Our target was a restriction endonuclease type IV Mrr domain-containing protein, or possibly one domain of it: MNETDSTRYGPGSPEAMAAAALAEHLGTALRPRRLTLADGTAVEVEAMDAEGTVVAQFVLNGGAVKSTLRNKVAADLFKLVWVRQALVPDARAVLCVSPTVATLLARRGWLAAAARDLRITVVVVQGPGHVEPLTESSGP

Our starting design was a 68-residue minibinder: MSEFEKAMKKAQKSLEKLKKGKMSTDDFQKMLFSMLAKFRKSTKAIKQIFKLMQEAMKIDGDYDFSFN

Co-folded model of the target and the binder:
Amino acid sequence: MNETDSTRYGPGSPEAMAAAALAEHLGTALRPRRLTLADGTAVEVEAMDAEGTVVAQFVLNGGAVKSTLRNKVAADLFKLVWVRQALVPDARAVLCVSPTVATLLARRGWLAAAARDLRITVVVVQGPGHVEPLTESSGP
Amino acid sequence: MSEFEKAMKKAQKSLEKLKKGKMSTDDFQKMLFSMLAKFRKSTKAIKQIFKLMQEAMKIDGDYDFSFN
């Protein structure tokens, strides 16, 4: 696996908080990583552990839910599938979302179903040290 | 014709419908993710499906879906 350090996000950013919360939840250190696929394509993942057992992307938008947000979710799901298959096929792929994005997934249930079909774990970052599984459609 | 080749032909026809406004972006993306789930073990298939997703996102004009 060909990799270099990345400075994709700084301390105090939402991504740094989410990465720390996810790392605590999973029990492994996570860092953004720059990878090169077998065909020479460069790709950056927002969180990955040193052993390549976890690969994660963050969608932490807190604003209005628009088509650009849906496209970002779709792109990150696709990136996770591609990176896992090409470089780390046994890794746990995780999509880590804000509560705002969790409501998008509830309104567009097919995206949550697609993540499940692609074997991507979706988790919600509620705050520092607070990661919960996405609750799908079961209601009270 | 292989199962993937059949799926790609159907997807290409659907892309033409999307370009004409006769199919929603949601329905097109849903179809591509169904294909992705089915063919997820083939890097070649993933790459070809990726190109279709890029075409769909260009129609939206909202996102640069590139790894470079």

Let's look at the site. The binder's second and third helices and tail covered a largely helical, hydrophobic patch around the target's Phe78, Val81, Trp82, Trp110 and Leu118, edged by polar residues such as Arg70, Asn71 and Gln85.

Every structure and binding effect here was predicted by computation, not measured. At each step, a script edited the best design so far, the incumbent.

## Step 1

Phe33→Leu, Ile46→Leu and Phe50→Tyr together gave a poorer predicted binder. Phe33 had reached from the binder's second helix to the target's Ala74, Leu77, Trp110, Ala114 and Leu118; the smaller leucine missed Leu77 and Leu118. The other edited positions kept their partners, so I suspect an underfilled pocket.

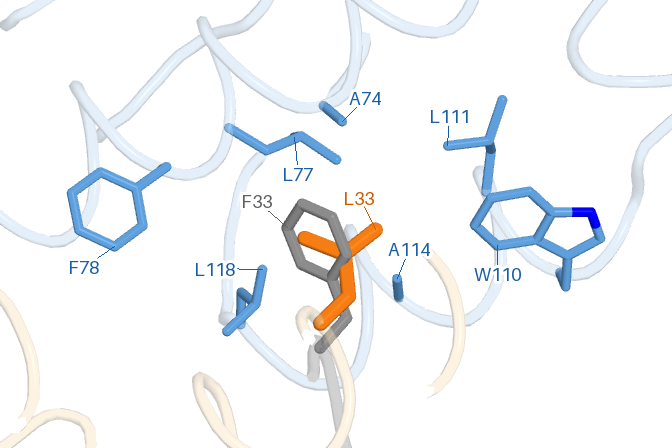
Phe33→Leu near target Leu77, Trp110 and Leu118, with the old side chain gray, the new one orange and target residues blue. Here and below, any dashes link polar atoms that lie close in one sampled model; the description keeps to bonds found in a majority of the models.

## Step 2

With Lys47→Arg and Ile49→Leu, predicted binding stayed about level. Both third-helix edits preserved the chemistry: arginine kept the salt bridge to target Asp39, and leucine still touched target Phe78. The starting design remained the incumbent.

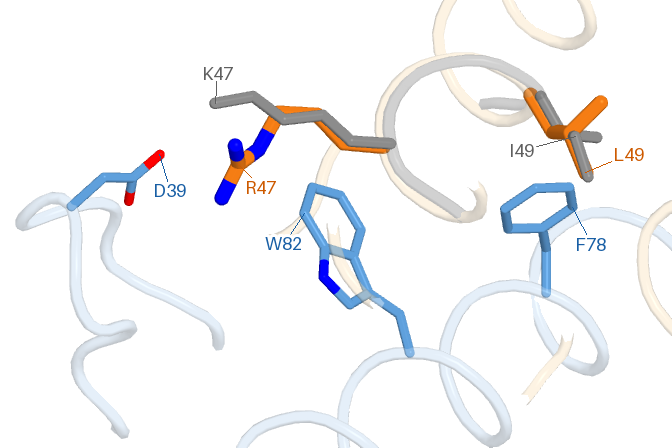
Lys47→Arg and Ile49→Leu beside target Asp39, Phe78 and Trp82.

## Step 3

Next came Phe33→Ala and Phe65→Met, and a poorer predicted binder. In the tail, methionine retained target Ala75 and Phe78. Alanine touched Phe78 too, but of the ring's former partners it kept only Trp110, again suggesting that this pocket needed bulk.

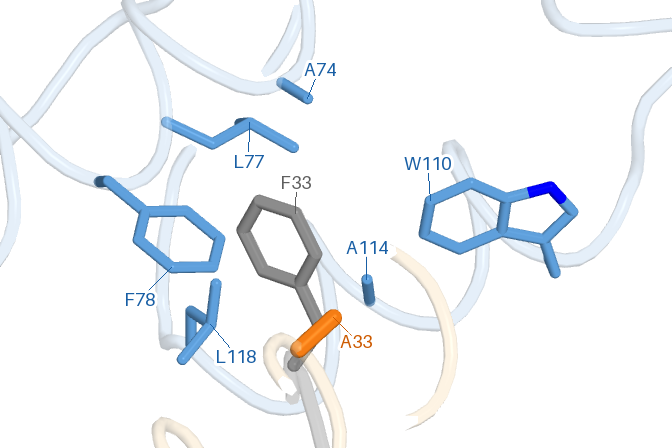
Phe33→Ala among target Ala74, Leu77, Phe78 and Trp110.

## Step 4

Gln29→Leu with Phe65→Ile made a better predicted binder, and both edits were carried forward. On the second helix, position 29 traded a hydrogen bond with target Asn71 for packing against Arg70, while keeping Trp110. Leucine plausibly suited the aromatic ring and the arginine's hydrocarbon stem. Ile65 kept target Ala75 but left Phe78, and we cannot say which edit helped.

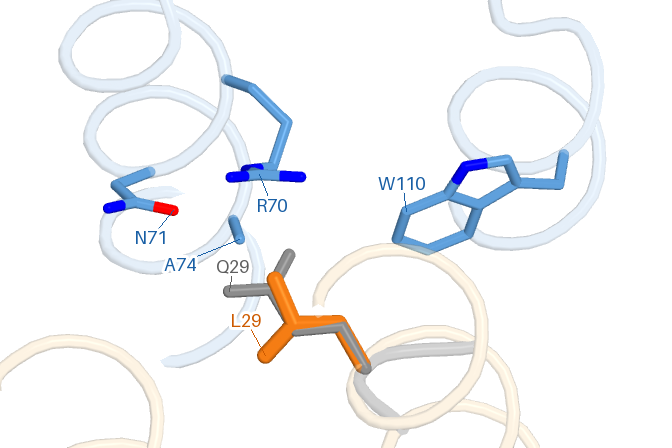
Gln29→Leu beside target Arg70, Asn71 and Trp110.

## Step 5

Leu36→Tyr, on its own, produced a far poorer predicted binder. This second-helix leucine had nestled among the target's Phe78, Val81 and Leu118, whereas the variant could not be placed reliably on the target. A larger, rigid ring with a polar tip probably did not fit.

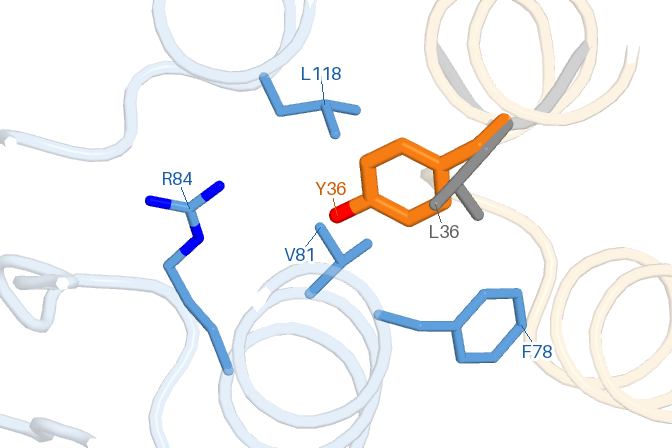
Leu36→Tyr, laid onto the incumbent's pose, near target Phe78, Val81 and Leu118.

## Step 6

What about Lys30→Phe with Leu36→Phe? That was also a far poorer predicted binder, with no trustworthy binding arrangement. Lys30 had rested on target Trp110, and replacing it may have mattered. But phenylalanine has no hydroxyl, so ring size and shape at position 36 offered the simplest explanation for both results.

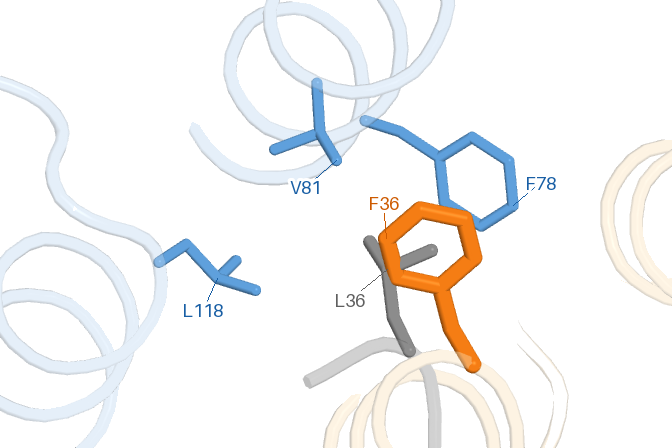
Leu36→Phe with target Phe78, Val81 and Leu118.

## Step 7

Leu36→Ile, Phe50→His and Ser66→Gln yielded a comparable predicted binder, so the incumbent stayed. Isoleucine, the same size as leucine, kept all three target partners. Histidine still lay against target Phe78 and Trp82, and Gln66 in the tail made a backbone hydrogen bond to target Lys79, without net benefit.

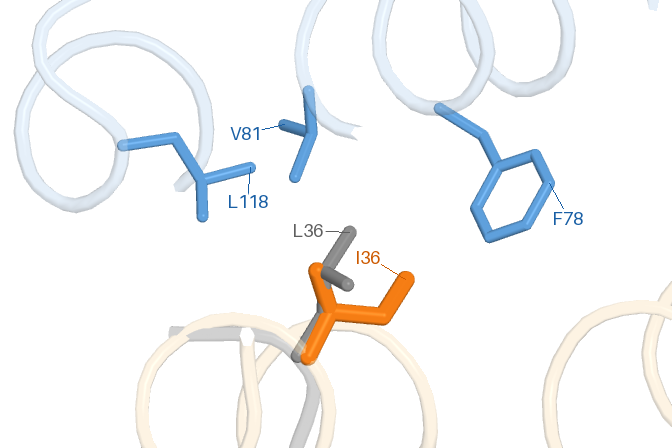
Leu36→Ile among target Phe78, Val81 and Leu118.

## Step 8

After Thr25→Ile, Asp26→Tyr and Arg40→Asn, the design was a far poorer predicted binder. On the second helix, Asp26 had formed salt bridges with target Arg70 and Arg108 and a hydrogen bond with Trp110. Tyrosine still reached both arginines but offered no negative charge, probably the main cost. Ile25 also lost threonine's contact with Arg70, while position 40 remained peripheral.

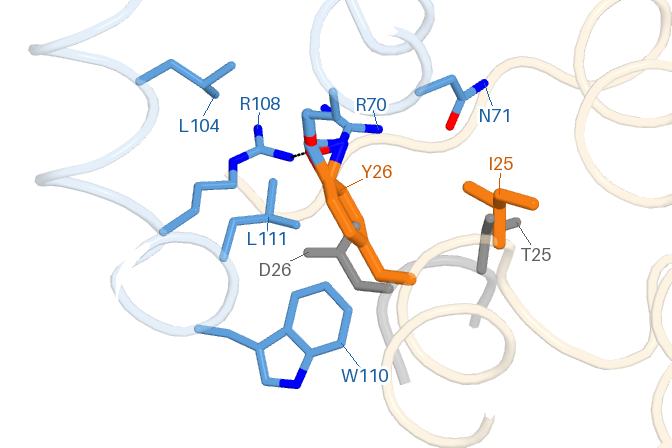
Asp26→Tyr and Thr25→Ile near target Arg70, Arg108 and Trp110.

## Step 9

Arg40→Gln, Thr43→Leu and Phe67→Leu gave a better predicted binder, our new incumbent. Positions 40 and 43 had only grazed the target. Now Gln40, in the loop between the helices, touched target Val81 and hydrogen-bonded to Arg84, while Leu43 leaned on target Gln85 and Ala86. In the tail, Leu67 lost target Phe78 but added a backbone hydrogen bond to Lys79. Removing a positive charge near target arginines may have helped, though no edit was tested alone.

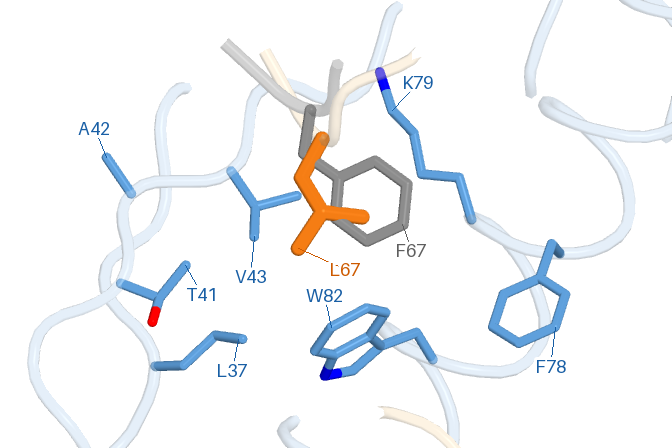
Phe67→Leu near target Val43, Phe78, Lys79 and Trp82.

## Step 10

Combining Leu29→Phe, Lys41→Arg and Asp60→Ala left us with a poorer predicted binder. The first two positions kept their contacts. On the third helix, however, alanine lost Asp60's salt bridge to target Arg70 and its hydrogen bond to Asn71, the likeliest explanation.

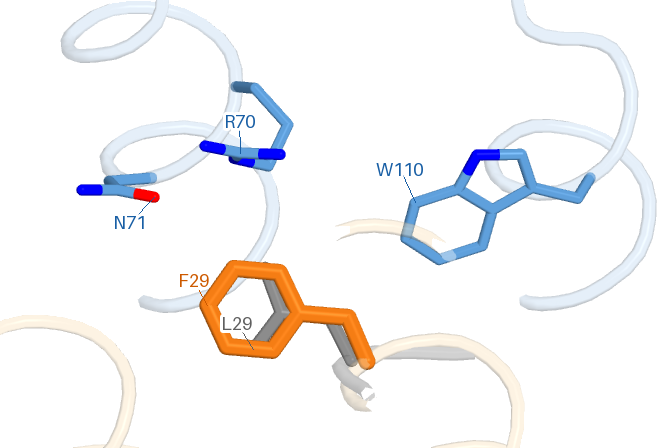
Leu29→Phe beside target Arg70, Asn71 and Trp110.

## Step 11

The single edit Phe50→Lys made a better predicted binder and was kept. Like phenylalanine, lysine lay against target Phe78 and Trp82. Its long stem can pack on aromatic rings while its charged tip reaches water or a ring face. Several other contacts came and went, though, and they did not clearly explain the gain.

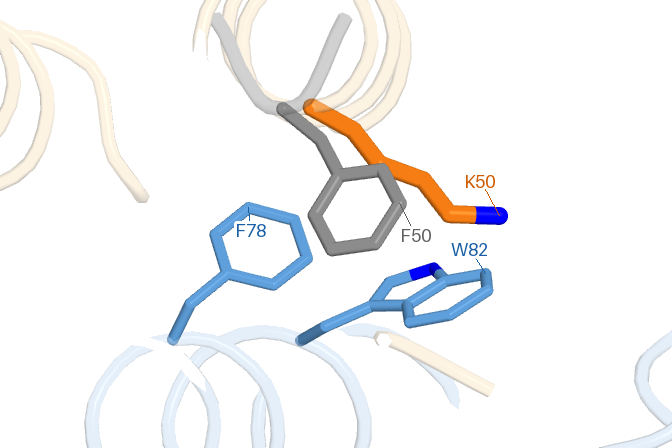
Phe50→Lys against target Phe78 and Trp82.

## Step 12

Gln40→Arg and Lys41→Asp made little difference to predicted binding, and neither was kept. Arg40 exchanged the hydrogen bond to target Arg84 for one to Asp117's backbone, near the like-charged Arg119. Position 41 bonded to target Gln85 through its own backbone, which may be why it tolerated charge reversal.

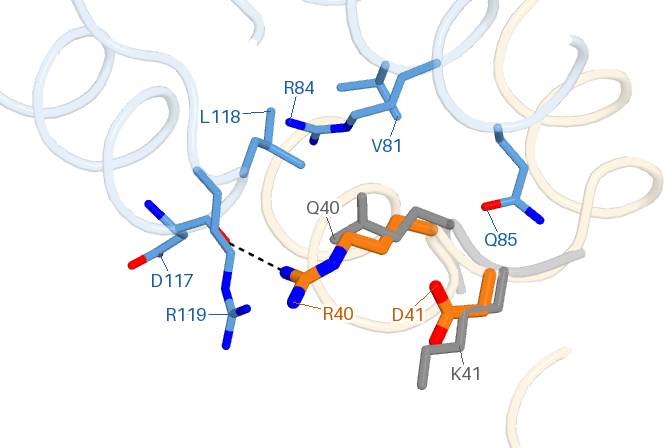
Gln40→Arg and Lys41→Asp near target Arg84, Gln85, Asp117 and Arg119.

## Step 13

Lys22→Glu, Lys41→Asp and Met57→Phe produced a roughly equal predicted binder, leaving the incumbent in place. Loop position 22 had no lasting target contact either way, and Asp41 kept the backbone bond. On the third helix, phenylalanine covered target Asn71 and Ala75, as methionine had.

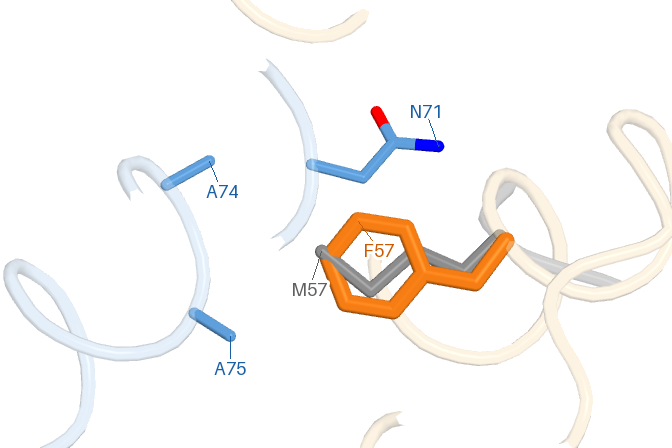
Met57→Phe beside target Asn71, Ala74 and Ala75.

## Step 14

The variant carrying Phe33→Tyr, Leu36→Ile and Lys41→Ile was a poorer predicted binder. Tyr33 kept its packing and even added hydrogen bonds to the target backbone at Ala74 and Phe78, but these may not have repaid burying a hydroxyl. Meanwhile, Ile36 lost target Val81 and Gln40 lost target Arg84, so the cause remained uncertain.

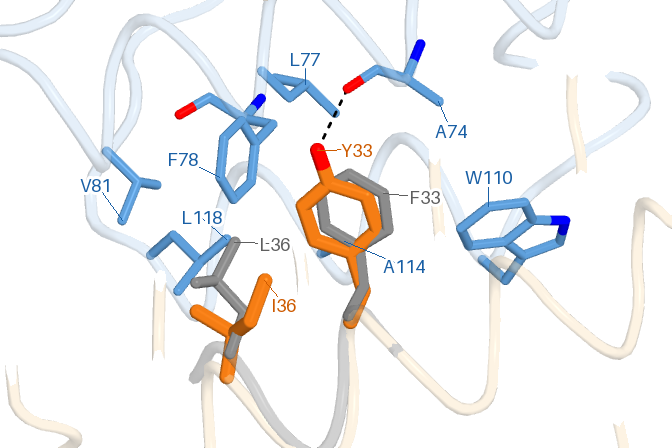
Phe33→Tyr and Leu36→Ile among target Ala74, Phe78, Val81 and Leu118.

## Step 15

Gln40→Arg, Lys50→Arg and Met57→Glu resulted in a poorer predicted binder. Arg50 kept both aromatic partners. Arg40 sat near the target's positive Arg84 and Arg119, and Glu57 lost target Asn71 and Ala75. Since Arg40 had been tolerated in step 12, I lean toward the lost packing at position 57 as the cause.

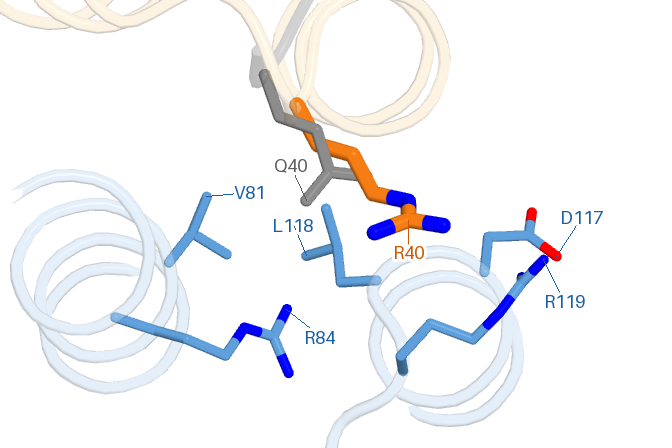
Gln40→Arg near target Arg84, Leu118 and Arg119.

## Step 16

From Asp26→Asn, Ala37→Leu and Ile46→Trp came a poorer predicted binder. The binder's Leu37 settled against target Asp117 and Leu118, and its Trp46 reached target Val81. But neutral Asn26 lost both salt bridges, echoing step 8. Binder Leu36 also lost Val81, so the added bulk may have disturbed existing packing.

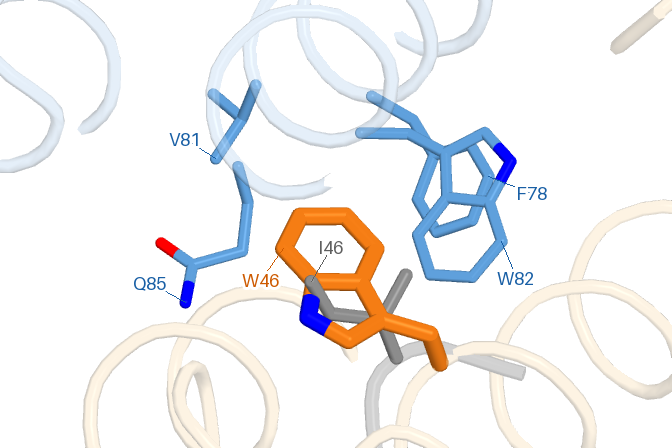
Ile46→Trp among target Phe78, Val81, Trp82 and Gln85.

## Step 17

Leu43→Tyr left the design about as good a predicted binder as before, and was not kept. From the start of the third helix, tyrosine retained target Gln85 and Ala86 and added the target's Leu37, Asp39 and Trp82, hydrogen-bonding to the last two. The contacts did not explain why this brought no gain.

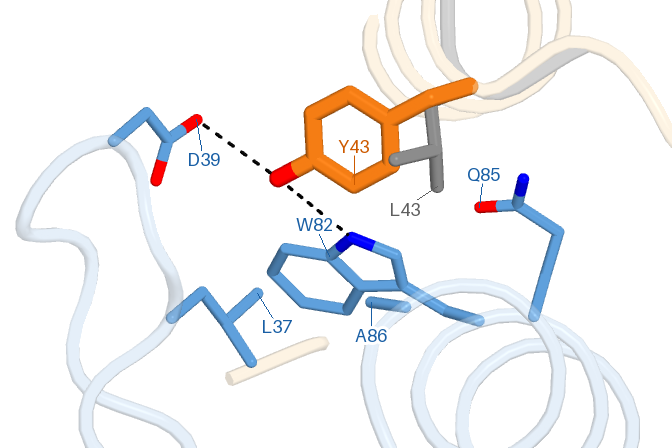
Leu43→Tyr near target Leu37, Asp39, Trp82, Gln85 and Ala86.

## What the predictions favored

The overall best was the incumbent from step 11, a far better predicted binder than the start. It carried Gln29→Leu, Arg40→Gln, Thr43→Leu, Phe50→Lys, Phe65→Ile and Phe67→Leu: MSEFEKAMKKAQKSLEKLKKGKMSTDDFLKMLFSMLAKFQKSLKAIKQIKKLMQEAMKIDGDYDISLN

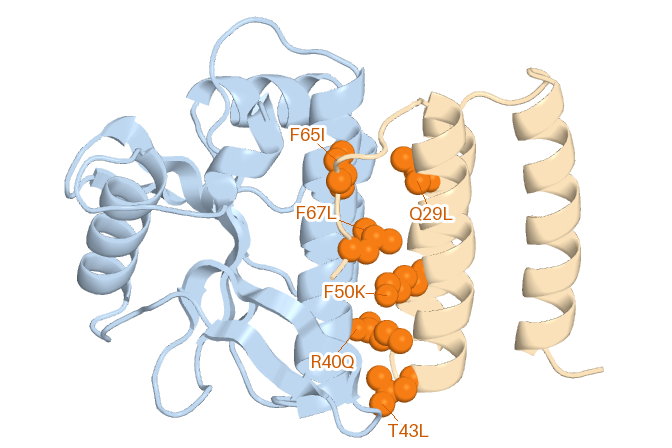
The final complex, with the target pale blue, the binder pale orange and side chains that differ from the start as orange spheres.

So what did this target want from a binder? At the core, the predictions favored a close hydrophobic fit: phenylalanine at binder position 33 and a leucine-sized aliphatic residue at 36. Beside that, they favored aspartates at 26 and 60, both paired with target Arg70 and the first also with Arg108.

Lysine was preferred to phenylalanine at 50, against target Phe78 and Trp82. Leucines at 29, 43 and 67, isoleucine at 65 and neutral glutamine at 40 were favored too, though only in combinations. Position 41 contributed through its backbone, and 57 appeared to suit a nonpolar side chain.

As for what to avoid, the predictions argued most clearly against an aromatic ring at 36. With less certainty, because those edits came in groups, they also disfavored shrinking Phe33, giving it a hydroxyl, or removing the negative charge at 26 or 60.